# Designing a minibinder against a DNA alkylation repair protein

The target, a DNA alkylation repair protein from Anoxynatronum, or possibly one domain of it: MGKKILRCTIVPAEISLPSDILEIADILLMDQDDLVRKGYGWMLKAASEAHQQEIHDYVMKRKTEMPRTSLRYAIEKMPKELKAAAMEK

The starting binder, 93 residues long: QNNNLNAKSKRALRRRIVRRFFIILAIASASTTKSTKIKILKKPIKQLKKMRKEVKPQMPDDDDDDDDPDNPVFLLKIIIRLLEKLLEAIEKQ

Modelled complex:
């Protein structure tokens, strides 16, 4: 626990993240504002650094509804196989 | 005059912004009532807007059209908008 407090480490460990983050993403999922789309997409990306499988599962569940901008942000750091699956129609 | 944060200072500022954002979300999520969630979100939105005004002159003279939240000004822009829309969504519930 006394390890360095990196942004990634703090976000996943300090916050009960995947459920809270996913609820926020669902509330904002269909918002038409480009900055909102980028914002929650980035939020999902940041969470995925420690919760990759949970975020990928969410993206796969929502990918037909999720704006392209949000989806690209969310998967940016994922391995190629996960990106390819998420980018499929 | 002094227009530019160096790369190290930009990364440090970005990390601070990200940490603060997720702490705000954790506190709001732990709240059990709508009115408390609204109170928890309003002050940080104001504080982040003030921070953006203070930071923007210290950046190179670009506007992000951005697709990379590594820029702290762009990051502040997107999280402020996200928090504002979250606040609106909660208020409508």
């Amino acid at each position: 626990m006394g390890k360095k407090i990196l942004r990634c480490t703090i976000v996943p460990a300090e916050i009960s993240l995947p459920s809270d983050i996913l609820e926020i993403a669902d509330i904002l999922l269909m918002d038409q504002d480009d900055l909102v789309r980028k914002g929650y997409g980035w939020m999902l990306k940041a969470a995925s650094e420690a919760h990759q499988q949970e975020i990928h599962d969410y993206v796969m569940k929502r990918k037909t509804e999720m704006p392209r901008t949000s989806l690209r942000y969310a998967i940016e750091k994922m391995p190629k196989e996960l990106k390819a699956a998420a980018m499929e129609k | 005059q002094n227009n530019n944060l160096n790369a190290k200072s930009k990364r440090a500022l970005r990390r601070r912004i990200v940490r603060r954002f997720f702490i705000i979300l954790a506190i709001a999520s732990a709240s059990t009532t709508k009115s408390t969630k609204i109170k928890i979100l309003k002050k940080p939105i104001k504080q982040l807007k003030k921070m953006r005004k203070e930071v923007k002159p210290q950046m190179p003279d670009d506007d992000d059209d951005d697709d990379d939240p590594d820029n702290p000004v762009f990051l502040l822009k997107i999280i402020i908008r996200l928090l504002e829309k979250l606040l609106e969504a909660i208020e409508k519930q």

The site is mostly helical. The target offers hydrophobic side chains such as Ile21, Ile24, Trp42 and Met43, charged Asp31, Asp33 and Lys38, and a stretch from Ile10 to Ile15. The binder meets it with helix 1, helix 3 and a loop.

Nothing here is tested at the bench: structures and binding effects alike are computed. Each design is compared with the parent, the best design so far.

## Design 1: Val18 to Thr

What happens when binder Val18, in helix 1, becomes Thr?

Prediction: The design outperforms the start in silico and becomes the parent. Both side chains rest against target Trp42. Thr keeps the branched shape and adds a hydroxyl, but the contacts do not explain the gain.

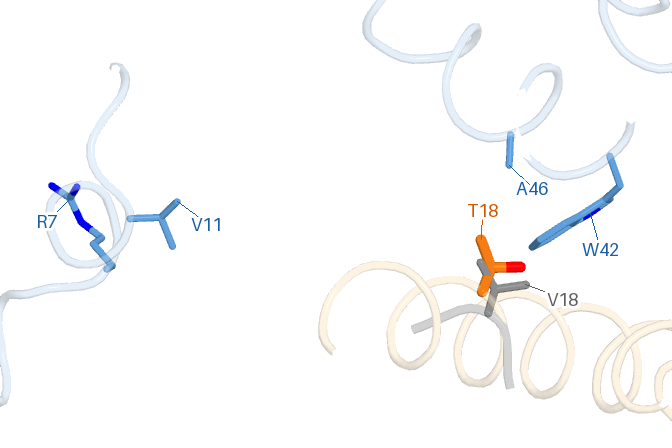
Val18 to Thr near target Val11, Trp42 and Ala46, with the old side chain gray, the new one orange and target residues blue. The close-ups each come from a single predicted structure, whose polar contacts are dashed; the text goes by what most predictions agree on, which may be fewer bonds.

## Design 2: Asp67 to Tyr

How does Tyr fare in place of the binder's loop residue Asp67?

Prediction: Computed binding is weaker, so Asp stays. Tyr touches target Lys38 and Tyr73 and hydrogen-bonds to Lys45, but gives up the salt bridge to Lys38. That charge pair seems worth more than the new contacts.

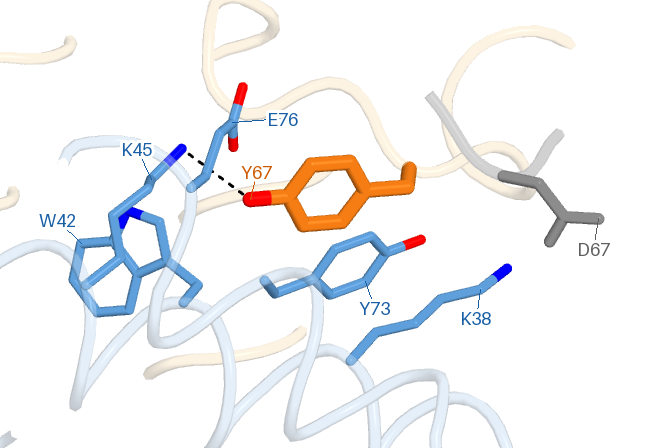
Asp67 to Tyr near target Lys38, Lys45 and Tyr73.

## Design 3: Phe22 to Ile, Asp67 to Glu, Leu75 to Val

What follows from changing binder helix 1, the loop and helix 3 together?

Prediction: The design ranks far worse and is dropped. In the parent, Phe22 nestles against target Ile21, Met43 and Ala46, Asp67 pairs with Lys38, and Leu75 meets Trp42. The mutant cannot be placed reliably. Smaller hydrophobic side chains may underfill the interface, but no single mutation can be blamed.

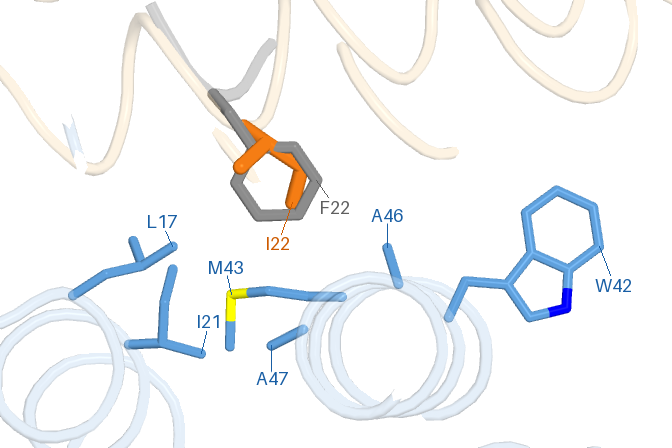
Phe22 to Ile near target Ile21, Met43 and Ala46.

## Design 4: Lys85 to Arg

Does it matter whether binder position 85, in helix 3, is Lys or Arg?

Prediction: Arg is predicted to boost binding, and this design becomes the parent. Lys pairs with target Asp31 and touches Val36. Arg keeps both, adding a salt bridge to Asp33 and contact with Leu28. Its broad guanidinium group probably suits the neighbouring carboxylates.

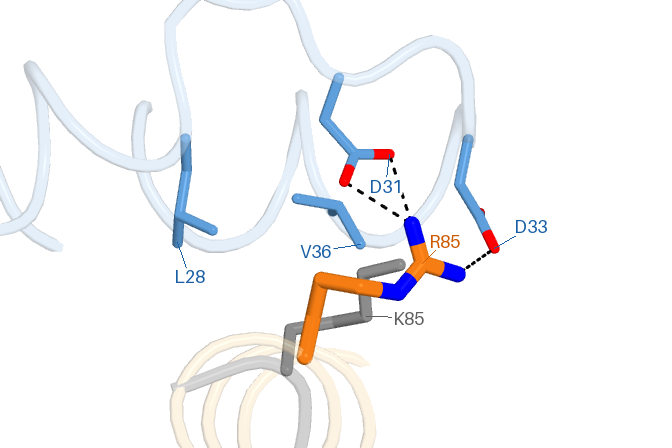
Lys85 to Arg near target Leu28, Asp31, Asp33 and Val36.

## Design 5: Ser9 to Gln

What does Gln do in place of Ser9, early in binder helix 1?

Prediction: The ranking hardly moves, and Ser stays. Neither residue makes lasting contact with the target.

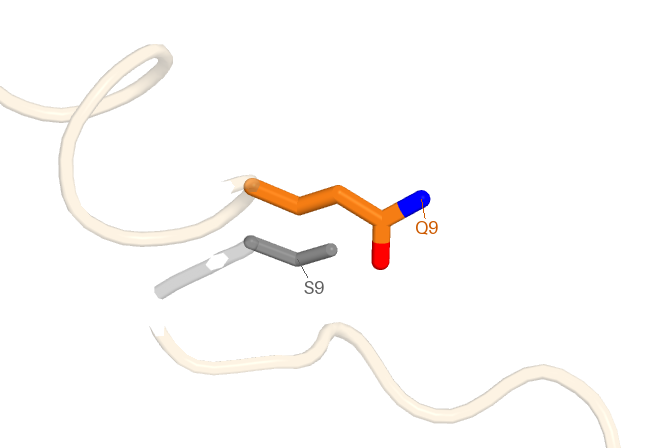
Ser9 to Gln, with no target residue near enough to draw.

## Design 6: Asp67 to Glu

What if the binder's loop residue Asp67 becomes Glu on its own?

Prediction: It scores level with the parent, which stands. Glu preserves the salt bridge to target Lys38, though it comes near the like-charged Asp34. Charge appears to matter more than length here.

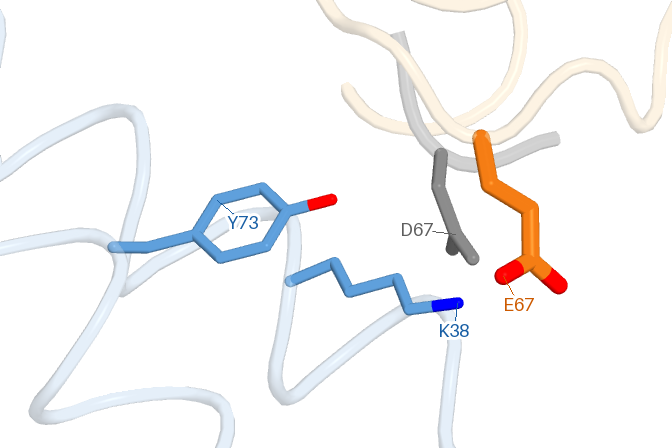
Asp67 to Glu near target Lys38 and Tyr73.

## Design 7: Arg16 to Glu

How does reversing a charge in binder helix 1, Arg16 to Glu, play out?

Prediction: Modelled binding is essentially unchanged, and the parent is kept. Neither side chain steadily engages the target, which likely leaves the charge free to vary.

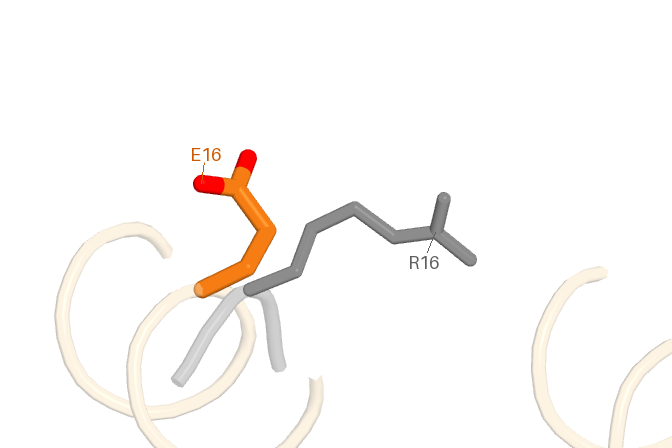
Arg16 to Glu, with no target residue within drawing range.

## Design 8: Leu25 to Tyr, Ile27 to Leu, Leu82 to Thr

Where do two mutations in binder helix 1 and one in helix 3 leave the design?

Prediction: It underperforms in silico and is set aside. Tyr25 keeps target Ile24, adds Ile21 and hydrogen-bonds to the Asp20 backbone, while binder position 27 remains out of contact. Leu82 spans target Leu28, Gly39, Tyr40 and Met43, whereas Thr reaches only Gly39. That lost packing is a plausible cause, though not isolated.

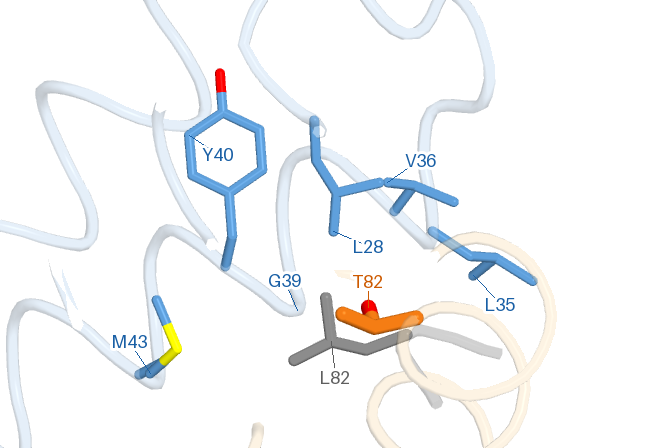
Leu82 to Thr near target Leu28, Gly39, Tyr40 and Met43.

## Design 9: Phe22 to Glu, Ile78 to Met, Arg81 to Met

What comes of an acid in binder helix 1 and two methionines in helix 3?

Prediction: Computed binding is much weaker, so none is retained. Glu22 abandons target Ile21, Met43 and Ala46, touching only Pro12. Met78 keeps Ile's contacts and adds Leu35, while Met81 loses the salt bridge to Asp33. Both the vacated hydrophobic patch and the missing charge pair may contribute.

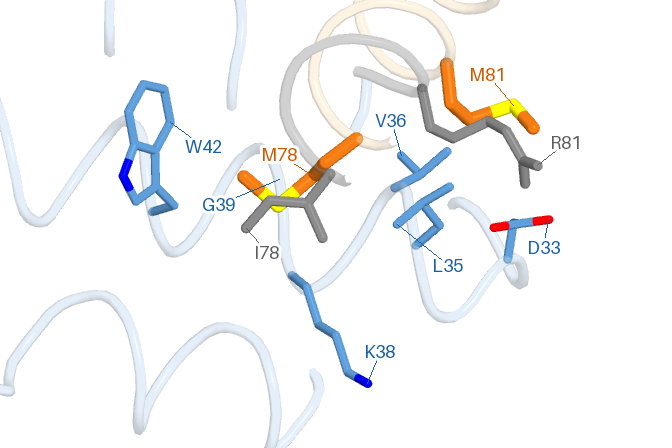
Ile78 to Met and Arg81 to Met near target Asp33, Leu35 and Trp42.

## Design 10: Asp67 to Trp, Pro69 to Val, Leu86 to Phe

How does the binder respond to these changes in its loop and helix 3?

Prediction: The design scores below the parent and is discarded. Trp67 trades the salt bridge to target Lys38 for packing and a backbone hydrogen bond with Tyr73. Val69 keeps Trp42 but loses Tyr73, and Phe86 extends from target Ile24 to Asp20 and Ile27. The lost salt bridge echoes Design 2, although the effects cannot be separated.

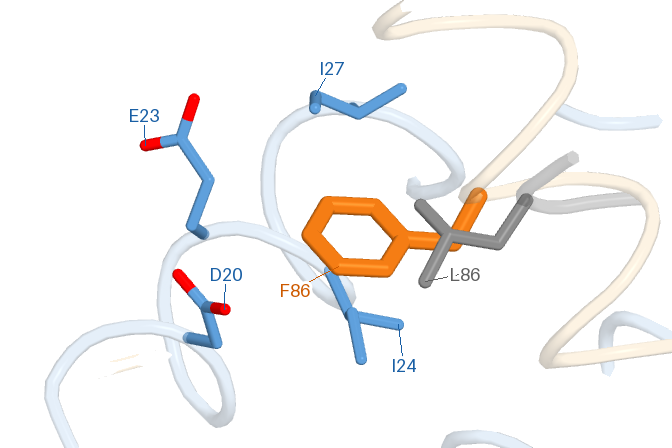
Leu86 to Phe near target Asp20, Ile24 and Ile27.

## Design 11: Gln58 to Arg

What is the effect of replacing Gln58, in binder helix 2, with Arg?

Prediction: The two designs rank alike, and Gln remains. Neither side chain holds a contact with the target.

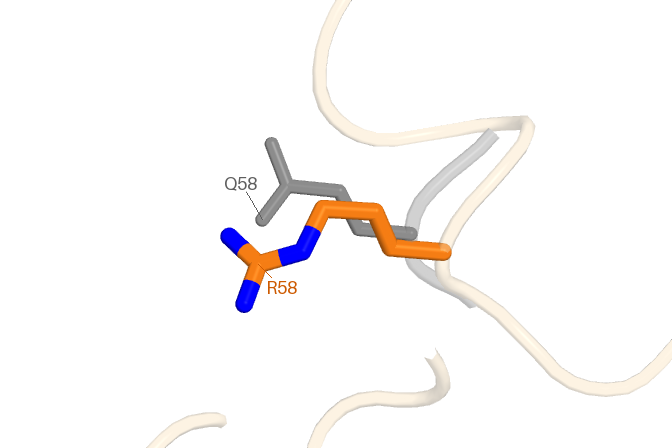
Gln58 to Arg, with no target residue close enough to show.

## Design 12: Ala26 to Glu

What happens when Ala26, in binder helix 1, becomes Glu?

Prediction: Modelled binding stays about the same, as does the parent. Ala has no stable contact in this parent, and Glu only grazes target Ile15 and Ser16, apparently too lightly to matter.

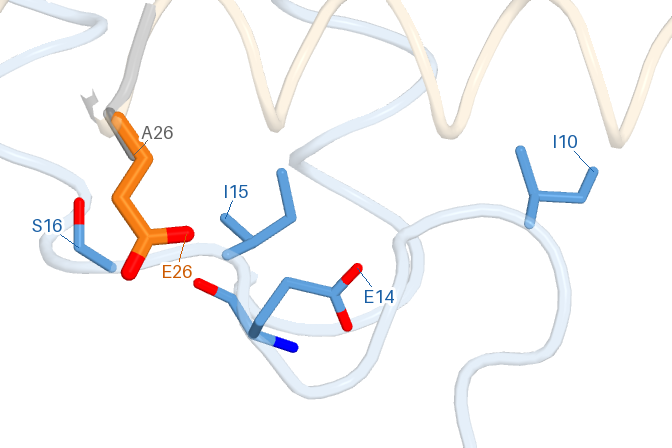
Ala26 to Glu near target Ile15 and Ser16.

## Design 13: Leu25 to Glu, Leu75 to Val, Arg85 to Tyr

How do these three mutations across binder helices 1 and 3 fare?

Prediction: They score far below the parent and are dropped. No dependable binding arrangement emerges. The mutations alter the partners of target Ile24 and Trp42 and remove the charge facing Asp31 and Asp33, so several causes are possible.

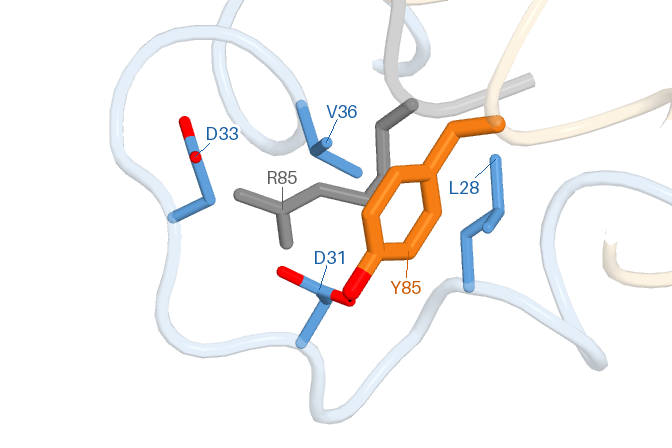
Arg85 to Tyr near target Asp31, Asp33 and Val36.

## Design 14: Leu75 to Gly

What if Leu75, in binder helix 3, becomes Gly?

Prediction: This is expected to diminish binding sharply, so Leu stays. Contact with target Trp42 vanishes, binder Ile78 also loses Trp42 and Lys38, and the Asp67 salt bridge breaks. Leu probably seats this whole region, and Gly may also loosen the helix. Both designs carrying Val75 fit that reading without proving it.

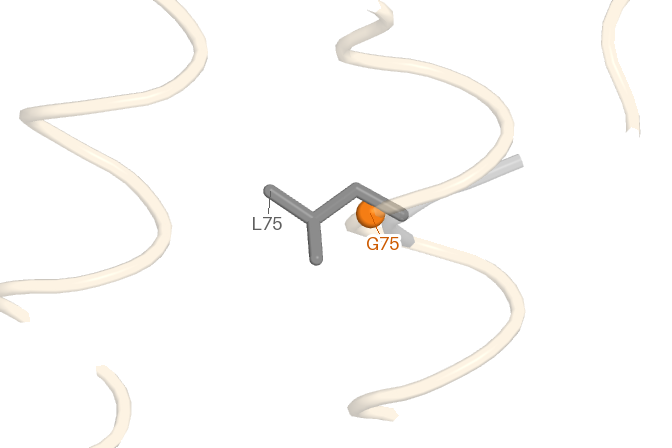
Leu75 to Gly, with the old binder overlaid on the new pose and no target residue near enough to draw.

## Design 15: Ile27 to Lys

What does Lys do in place of Ile27 in binder helix 1?

Prediction: The design ranks about even with the parent, which stays. Neither side chain settles against the target, and a new contact between binder Phe22 and target Val11 brings no evident benefit.

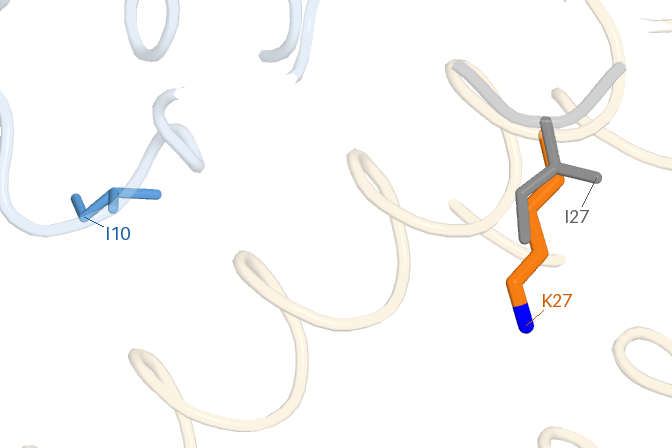
Ile27 to Lys, shown with target Ile10.

## Design 16: Ile78 to Phe

How does Phe compare with Ile78 in binder helix 3?

Prediction: Phe ranks worse, and Ile is kept. The ring retains target Lys38 and Gly39 and gains Leu35 but loses Trp42, while binder Leu82 loses Met43. Gly39 allows a close approach, which a rigid, bulky ring may hinder.

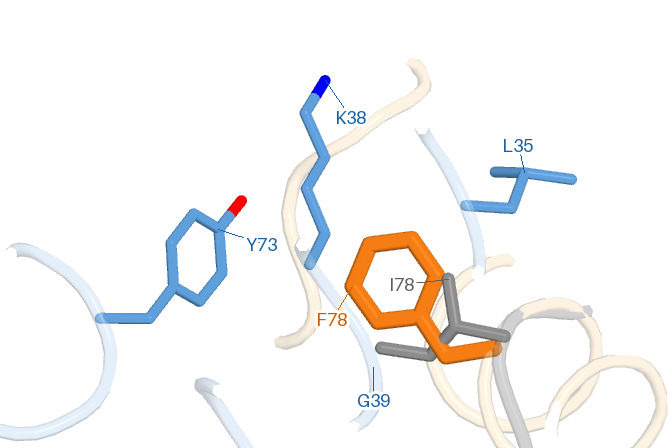
Ile78 to Phe near target Leu35, Lys38 and Gly39, with the old binder overlaid on the new pose.

## Design 17: Arg16 to Glu, Arg19 to Tyr, Ser29 to Met

What results from three mutations along binder helix 1?

Prediction: Computed binding is stronger, and all three are carried forward. Tyr19 gives up a salt bridge to target Glu14, keeps Pro12, adds Ile15 and hydrogen-bonds to the Ile10 backbone, as binder Arg15 now does too. Met29 exchanges a hydrogen bond to target Asp20 for packing across Asp20, Glu23 and Ile24. Glu16 makes no steady contact and is neutral alone, so the gain probably comes from Tyr19, Met29 or both.

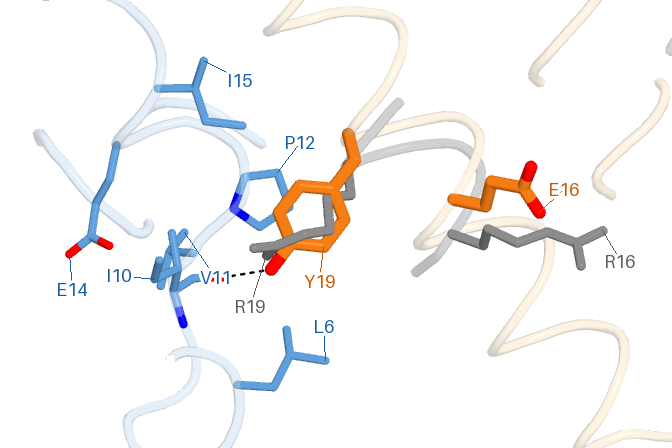
Arg19 to Tyr and Arg16 to Glu, shown with target Ile10, Pro12, Glu14 and Ile15.

## The resulting binder

Design 17 is the best overall, ranking far better than the start with a confidently predicted interface. It carries Glu16, Thr18, Tyr19, Met29 and Arg85.

Its sequence: QNNNLNAKSKRALRREITYRFFIILAIAMASTTKSTKIKILKKPIKQLKKMRKEVKPQMPDDDDDDDDPDNPVFLLKIIIRLLERLLEAIEKQ

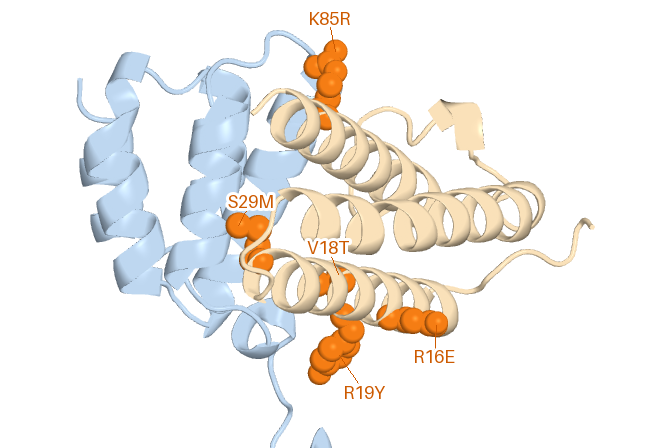
The final complex, with the target pale blue, the binder pale orange and side chains that differ from the start as orange spheres.

## What this target wants

The predictions favor a hydrophobic core around target Trp42 and Met43. Binder Leu75 and Ile78 have the most direct support: a full aliphatic side chain at 75 and a compact one at 78. Binder Phe22 and Leu82 also appear to need hydrophobic bulk, though they change only alongside other mutations.

Around that core, the predictions favor complementary charges: Asp or Glu at binder 67 for target Lys38, Arg at 85 for target Asp31 and Asp33, and probably Arg at 81. In binder helix 1, they favor Thr18 and the combination of Tyr19 and Met29. Binder positions 9, 16, 26, 27 and 58 tolerate the polar or charged replacements tried.

The modelled results argue against shrinking or charging the core, placing Phe at binder 78, or exchanging the acid at 67 for an aromatic ring.